Biochemist: The target is a bacterial GIY-YIG domain-containing protein: MYYVYVLKNEEGELYIGQTSDLKARLKAHNEAKNRSTRGHRWEVVYYEAYKAKEDALDRERQLKKHGQAKRWLKQRIARSLQSST

The starting binder is a nanobody, numbered sequentially along its chain: QVQLVESGGGLVQAGGSLRLSCAASGNLSNVLTMGWYRQTPGSQRELVATINRFGGRFAGNTNYVDSVKGRFTISGDNAKNTVYLQMSSLKPEDTAVYYCNLLRLPPYRDRLEAYWGQGTQVTVSS

Structural biologist: All structures and outcomes here are computed predictions, not experimental measurements.

Biochemist: The first mutant has tyrosine in place of Phe54 and glutamate in place of Asp110. How does it bind compared with the start?

Structural biologist: Phe54, in CDR2, rests against target Gln75. Asp110, in CDR3, pairs backbones with target Leu14 and forms salt bridges to target Lys70 and Lys74. The mutant is predicted to bind more weakly, and has no reliable pose. Glutamate keeps the charge but may be too long, though either change could be responsible.

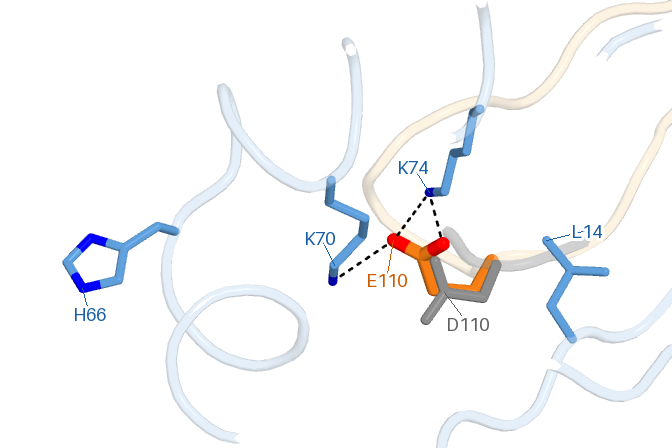
Glutamate (orange) in place of Asp110 (gray), with target Leu14, Lys70 and Lys74 (blue). In every panel, a dashed line is a polar contact in that particular model; only those that persist from model to model count as bonds in the text.

Biochemist: How does a mutant with tyrosine in place of Asn52, asparagine in place of Asp110 and threonine in place of Leu112 stack up?

Structural biologist: Asn52 grazes target Gln75, Ala78 and Arg79, while Asp110 holds the target lysines. Leu112 nestles against target Lys8, Gly12 and Leu81, bonding to that glycine's backbone. The prediction falls far behind the start, without a dependable pose. Losing both charge and hydrophobic bulk may explain it, but the effects are inseparable.

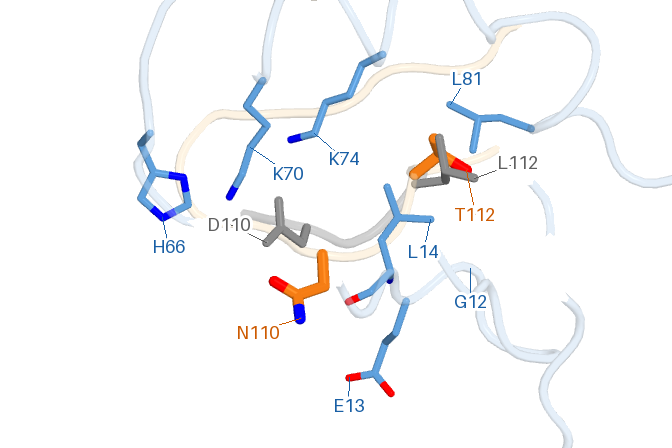
Asparagine in place of Asp110 and threonine in place of Leu112, overlaid on the earlier pose near target Gly12, Lys70, Lys74 and Leu81.

Biochemist: Does serine in place of Arg109 give tighter binding?

Structural biologist: Arg109 has no persistent target contact, and predicted binding is essentially unchanged. The serine's backbone hydrogen-bonds to target Lys74, while binder Leu103 and Tyr108 meet target Leu81 and His66, respectively. These additions apparently count for little, and the start remains the current lead.

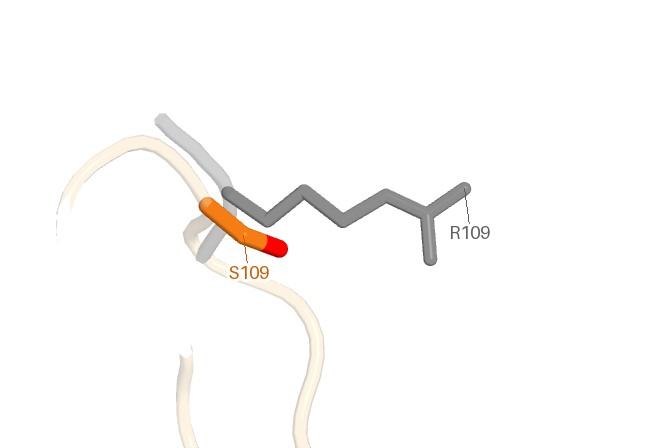
Serine in place of Arg109, with no target residue close enough to draw.

Biochemist: What is expected from glycine in place of Asp110?

Structural biologist: That aspartate links to target Leu14, Lys70 and Lys74. Binding is expected to be severely impaired, and no convincing pose emerges. This lone change shows that the position matters, probably because glycine forfeits the salt bridges and loosens the paired backbone.

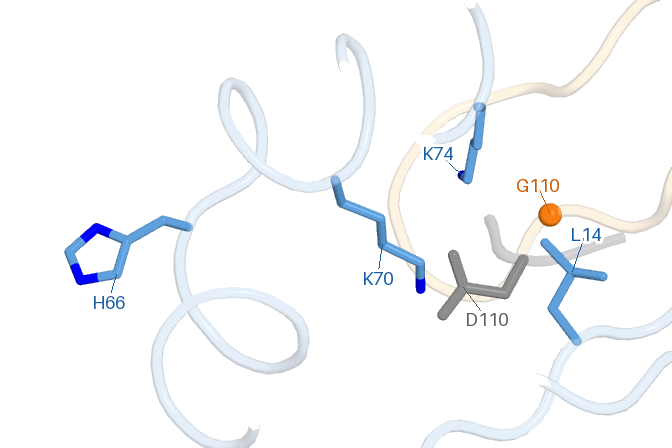
Glycine in place of Asp110, with target Leu14, Lys70 and Lys74.

Biochemist: Does binding rise with phenylalanine in place of Leu103?

Structural biologist: Leu103, in CDR3, lies against target Gln82. Predicted binding falls sharply. The new contacts are uncertain, but a rigid aromatic ring may not fit the space that leucine fills.

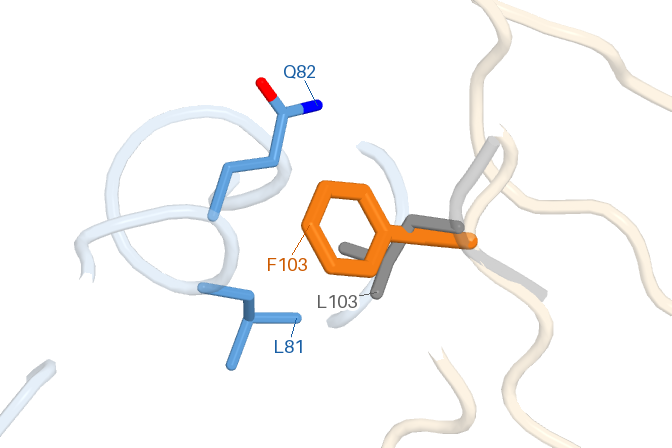
Phenylalanine in place of Leu103, with target Leu81 and Gln82.

Biochemist: Do histidine in place of Tyr108 and asparagine in place of Leu112 damage binding?

Structural biologist: Tyr108 only brushes target His66, whereas Leu112 sits among target Lys8, Gly12 and Leu81. Modelled binding suffers badly, leaving no trustworthy pose. I suspect the polar amide is a poor substitute for leucine's nonpolar surface, although the histidine may contribute.

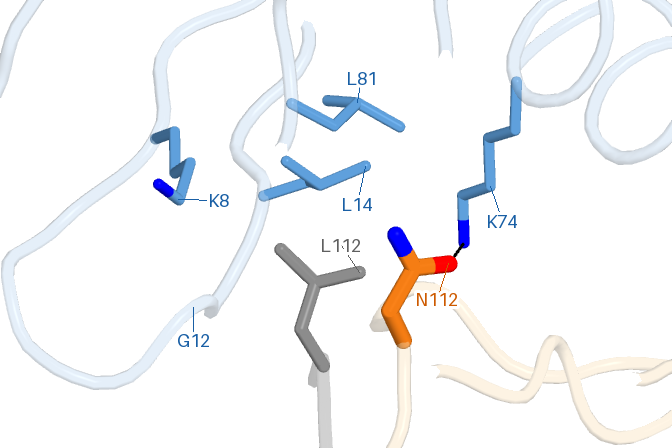
Asparagine in place of Leu112, with target Lys8, Gly12 and Leu81.

Biochemist: How does the mutant with tyrosine in place of Pro107 compare?

Structural biologist: Pro107, in CDR3, makes no lasting target contact. This mutant is predicted to bind more tightly and becomes the current lead. The tyrosine lies against target His66 and hydrogen-bonds to its backbone. Binder Arg109 gains a backbone bond to target Lys74, while binder Leu47 leaves target Gln82. The larger side chain probably helps by reaching surface that proline cannot.

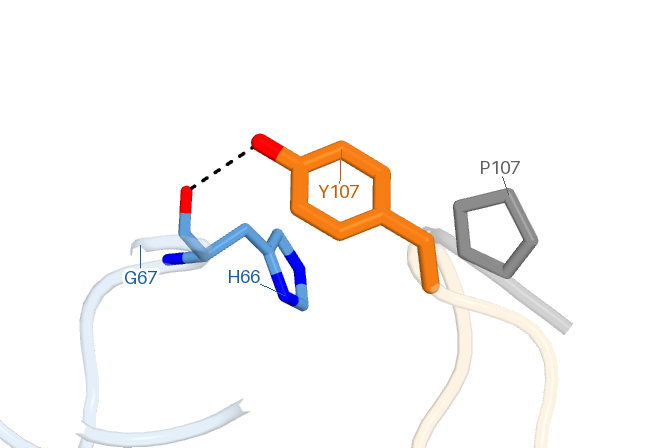
Tyrosine in place of Pro107, with target His66 and Gly67.

Biochemist: Where do alanine in place of Thr33 and tyrosine in place of Phe54 stand against that lead?

Structural biologist: There, Thr33 in CDR1 touches and hydrogen-bonds to target Gln82, and Phe54 meets target Gln75. The pair comes out ahead in the predictions, and both changes are carried forward. Alanine scarcely reaches target Gln82, but binder Asn52 now bonds to it, and the tyrosine keeps the phenylalanine's contact. Binder Leu47 gains target Ser84, while binder Leu32 loses target Gln75. A smaller residue may let the target's Gln82 settle differently, though neither change earns the credit alone.

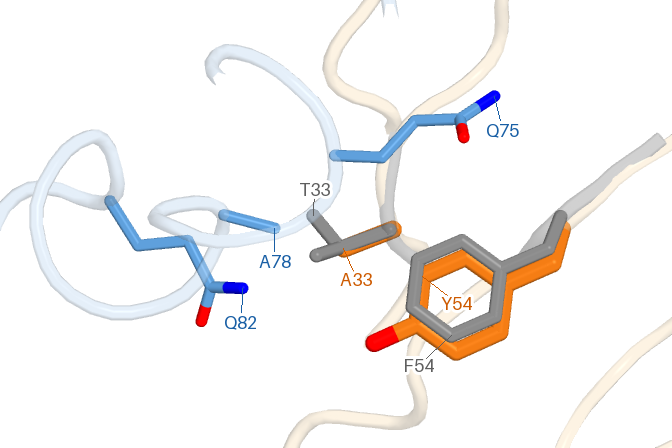
Alanine in place of Thr33 and tyrosine in place of Phe54, with target Gln75, Ala78 and Gln82.

Biochemist: Is binding tighter with phenylalanine in place of Tyr54, glycine in place of Leu105 and glutamate in place of Arg109?

Structural biologist: Tyr54 contacts target Gln75, Leu105 covers target Leu14 and Lys74, and Arg109's backbone bonds to that lysine. Computed binding is about the same, so the current lead stays. Phenylalanine and glutamate preserve their predecessors' contacts, but glycine hardly reaches the target. Binder Asp110 and Arg111 lose salt bridges to target Lys74 and Glu11, respectively. New packing may compensate, with binder Leu32 against target Lys74 and Gln75, and binder Leu103 against target Leu81.

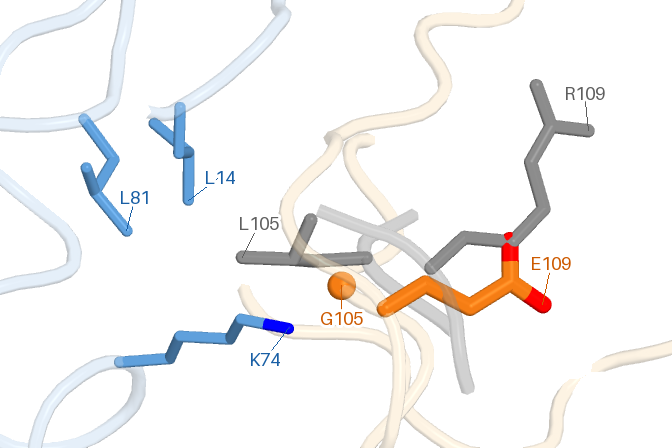
Glycine in place of Leu105 and glutamate in place of Arg109, with target Leu14, Lys74 and Leu81.

Biochemist: What is the outlook for glutamate in place of Arg109 alone?

Structural biologist: Arg109 holds target Lys74 through its backbone. Expected binding is comparable, and the change is not kept. That bond survives, and binder Tyr108 gains target His66, but binder Pro106 loses its bond to target Lys74 and binder Asp110 its packing against target Lys70. Charge reversal is probably tolerated because the main chain makes the contact.

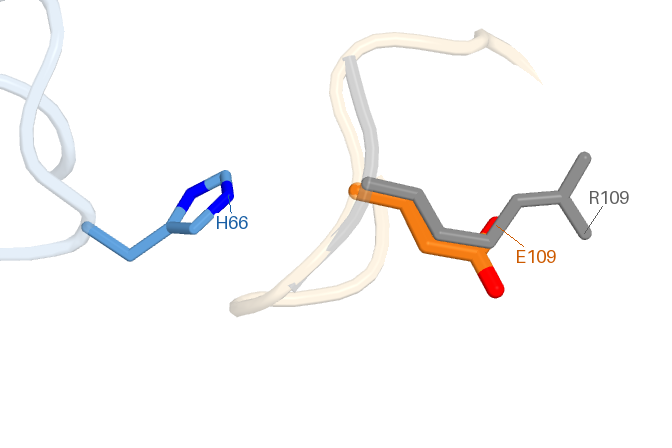
Glutamate in place of Arg109, with target His66.

Biochemist: Does binding increase with serine in place of Asn52 and glycine in place of Tyr107?

Structural biologist: In the current lead, Asn52 hydrogen-bonds to target Gln82, and Tyr107 now leans on and bonds to target Arg71. Predicted binding drops steeply, with no settled pose. Serine may be too short for the bond, and glycine removes the ring while making the loop floppier; either could be costly.

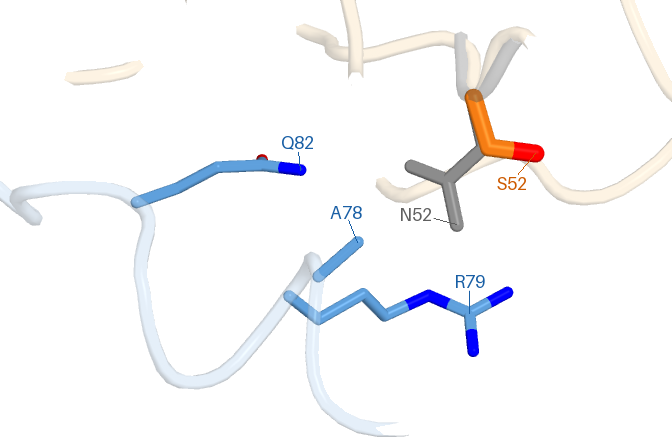
Serine in place of Asn52, overlaid on the earlier pose near target Ala78, Arg79 and Gln82.

Biochemist: Is binding harmed by asparagine in place of Thr50, phenylalanine in place of Leu103 and glutamine in place of Leu112?

Structural biologist: Thr50 and Leu103 both touch target Gln82, the threonine adding a hydrogen bond, and Leu112 contacts target Lys8, Gly12 and Leu81. Predicted binding suffers greatly, and the pose is unresolved. The phenylalanine might suffice, given its effect alone, so the other changes are hard to judge.

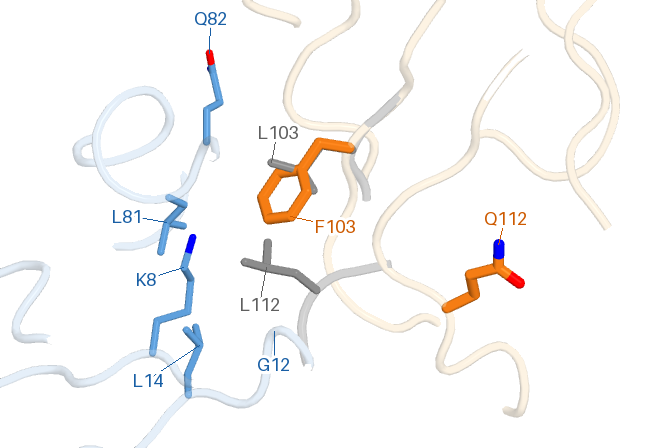
Phenylalanine in place of Leu103 and glutamine in place of Leu112, overlaid on the earlier pose near target Lys8, Gly12, Leu81 and Gln82.

Biochemist: How does the mutant with only glycine in place of Leu105 bind?

Structural biologist: Leu105 rests on target Leu14 and Lys74. The mutant is predicted to bind more weakly than the current lead. Glycine merely skims that lysine, and binder Asp110 loses its salt bridge to it. Binder Leu32 and Leu103 gain packing, apparently too little to offset the losses.

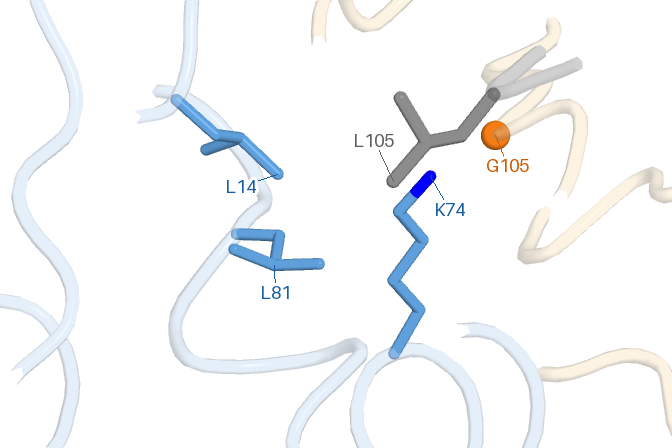
Glycine in place of Leu105, with target Leu14, Lys74 and Leu81.

Biochemist: How do arginine in place of Tyr54, isoleucine in place of Leu103 and glutamate in place of Arg111 measure up?

Structural biologist: Tyr54 meets target Gln75, Leu103 meets target Gln82, and Arg111 forms salt bridges with target Glu11 and Glu13. The mutant is predicted to trail the current lead by a wide margin and cannot be placed reliably. Repulsion between glutamates is plausible, though the other changes may also hurt.

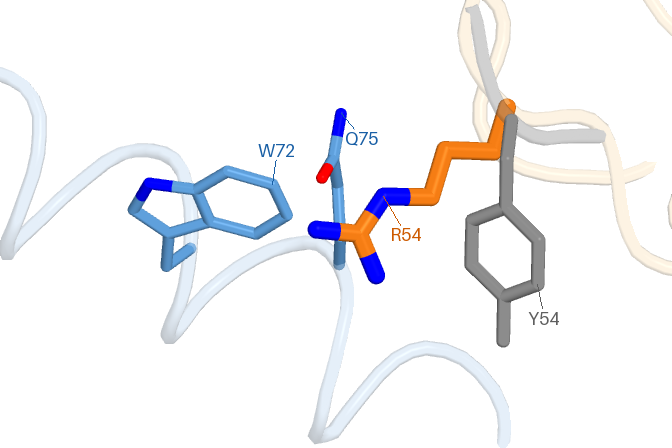
Arginine in place of Tyr54, overlaid on the earlier pose near target Trp72 and Gln75.

Biochemist: Does proline in place of Asp110 tighten binding?

Structural biologist: Asp110 still pairs with the backbone of target Leu14 and bridges to target Lys70 and Lys74. Modelled binding is far weaker, with no credible pose. Proline has neither a negative charge nor a backbone amide hydrogen, so it could disrupt both kinds of interaction.

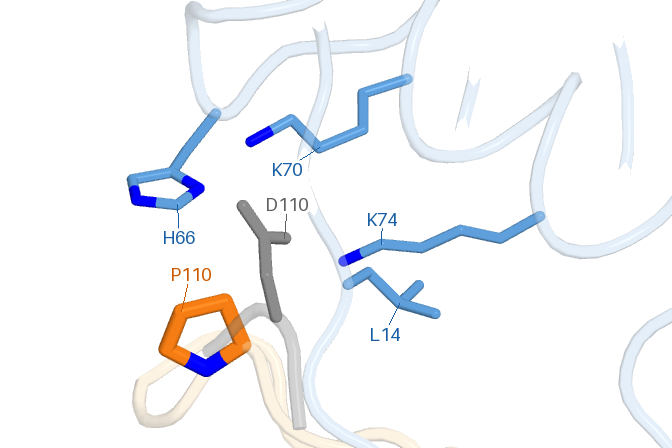
Proline in place of Asp110, overlaid on the earlier pose near target Leu14, Lys70 and Lys74.

Biochemist: What should we expect from phenylalanine in place of Tyr54 with glycine in place of Leu105?

Structural biologist: Tyr54 lies on target Gln75, and Leu105 on target Leu14 and Lys74. Binding is expected to be impaired relative to the current lead. Phenylalanine keeps the ring contact, but glycine offers almost none. Binder Leu32 and Leu103 again gain packing, while binder Asn52 loses its bond to target Gln82. The missing leucine is the likelier cause, since glycine alone fares similarly.

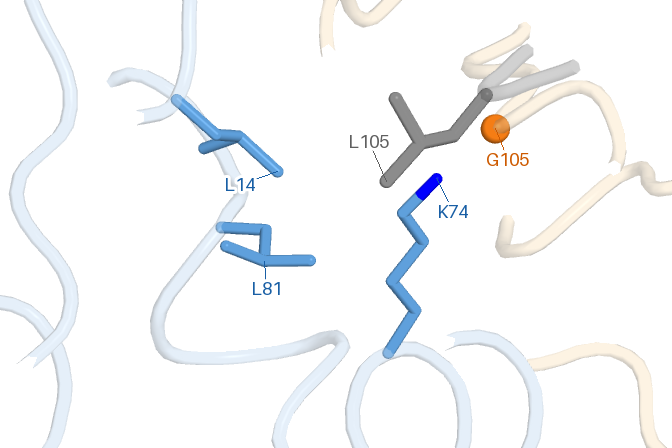
Glycine in place of Leu105, with target Leu14, Lys74 and Leu81.

Biochemist: Does binding rise with glycine in place of Leu105, glutamine in place of Tyr108 and glutamate in place of Arg109?

Structural biologist: Leu105 covers target Leu14 and Lys74, Tyr108 grazes target His66, and Arg109's backbone bonds to target Lys74. Predicted binding rises, making this the current lead. Glutamine settles against target Gly67, glutamate keeps the backbone bond, and glycine touches little. Binder Leu32 and Leu103 gain packing as before, while binder Leu47 and Asn52 lose their holds on target Ser84 and Gln82, respectively. Since glycine alone is unfavorable and glutamate alone neutral, the changes may reshape the loop together. Nothing isolates the glutamine, and the contacts do not fully explain the gain.

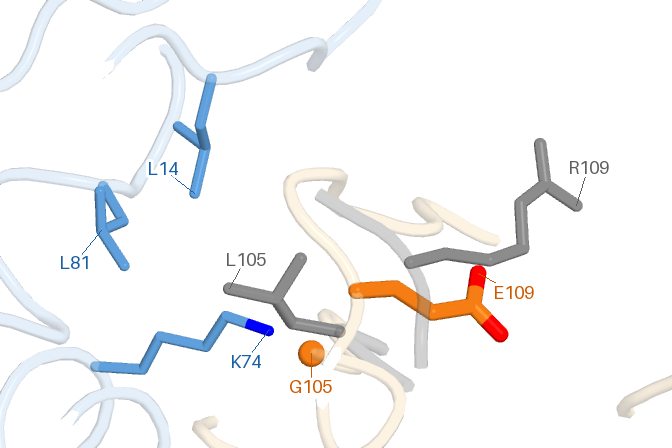
Glycine in place of Leu105 and glutamate in place of Arg109, with target Leu14, Lys74 and Leu81.

Biochemist: Which design is best overall?

Structural biologist: That last mutant, which has a confidently modelled interface and is predicted to bind far better than the start. It carries Ala33, Tyr54, Gly105, Tyr107, Gln108 and Glu109: QVQLVESGGGLVQAGGSLRLSCAASGNLSNVLAMGWYRQTPGSQRELVATINRYGGRFAGNTNYVDSVKGRFTISGDNAKNTVYLQMSSLKPEDTAVYYCNLLRGPYQEDRLEAYWGQGTQVTVSS

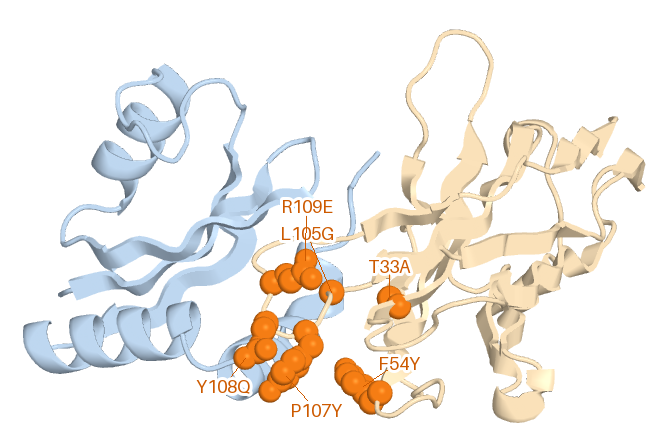
The final complex, with the target pale blue, the binder pale orange and the side chains that differ from the start as orange spheres.

Biochemist: What does this target want from a binder?

Structural biologist: The predictions favor a CDR3 that bonds to the backbone of the target strand at Gly12 and Leu14. They favor a short acidic side chain, binder Asp110, facing target Lys70, and leucines at binder positions 103 and 112 around target Leu81. Tyrosine at binder position 107 extends the interface toward target Gly67 and Arg71, with binder Gln108 alongside. Binder position 109 holds target Lys74 through its backbone and tolerates either charge.

Outside that loop, binder Leu32 and an aromatic residue at 54 cover the target helix at Gln75, and binder Thr50 meets target Gln82. The binder's framework also takes part, with Thr62 and Asn63 at target Arg79, and Tyr37 and Gln44 on the target's tail.

The predictions argue against replacing binder Asp110, putting phenylalanine at 103, or trimming Leu105 to glycine alone. Polar residues at binder position 112 and an acid at 111 also look unfavorable, though that evidence comes only from combined changes.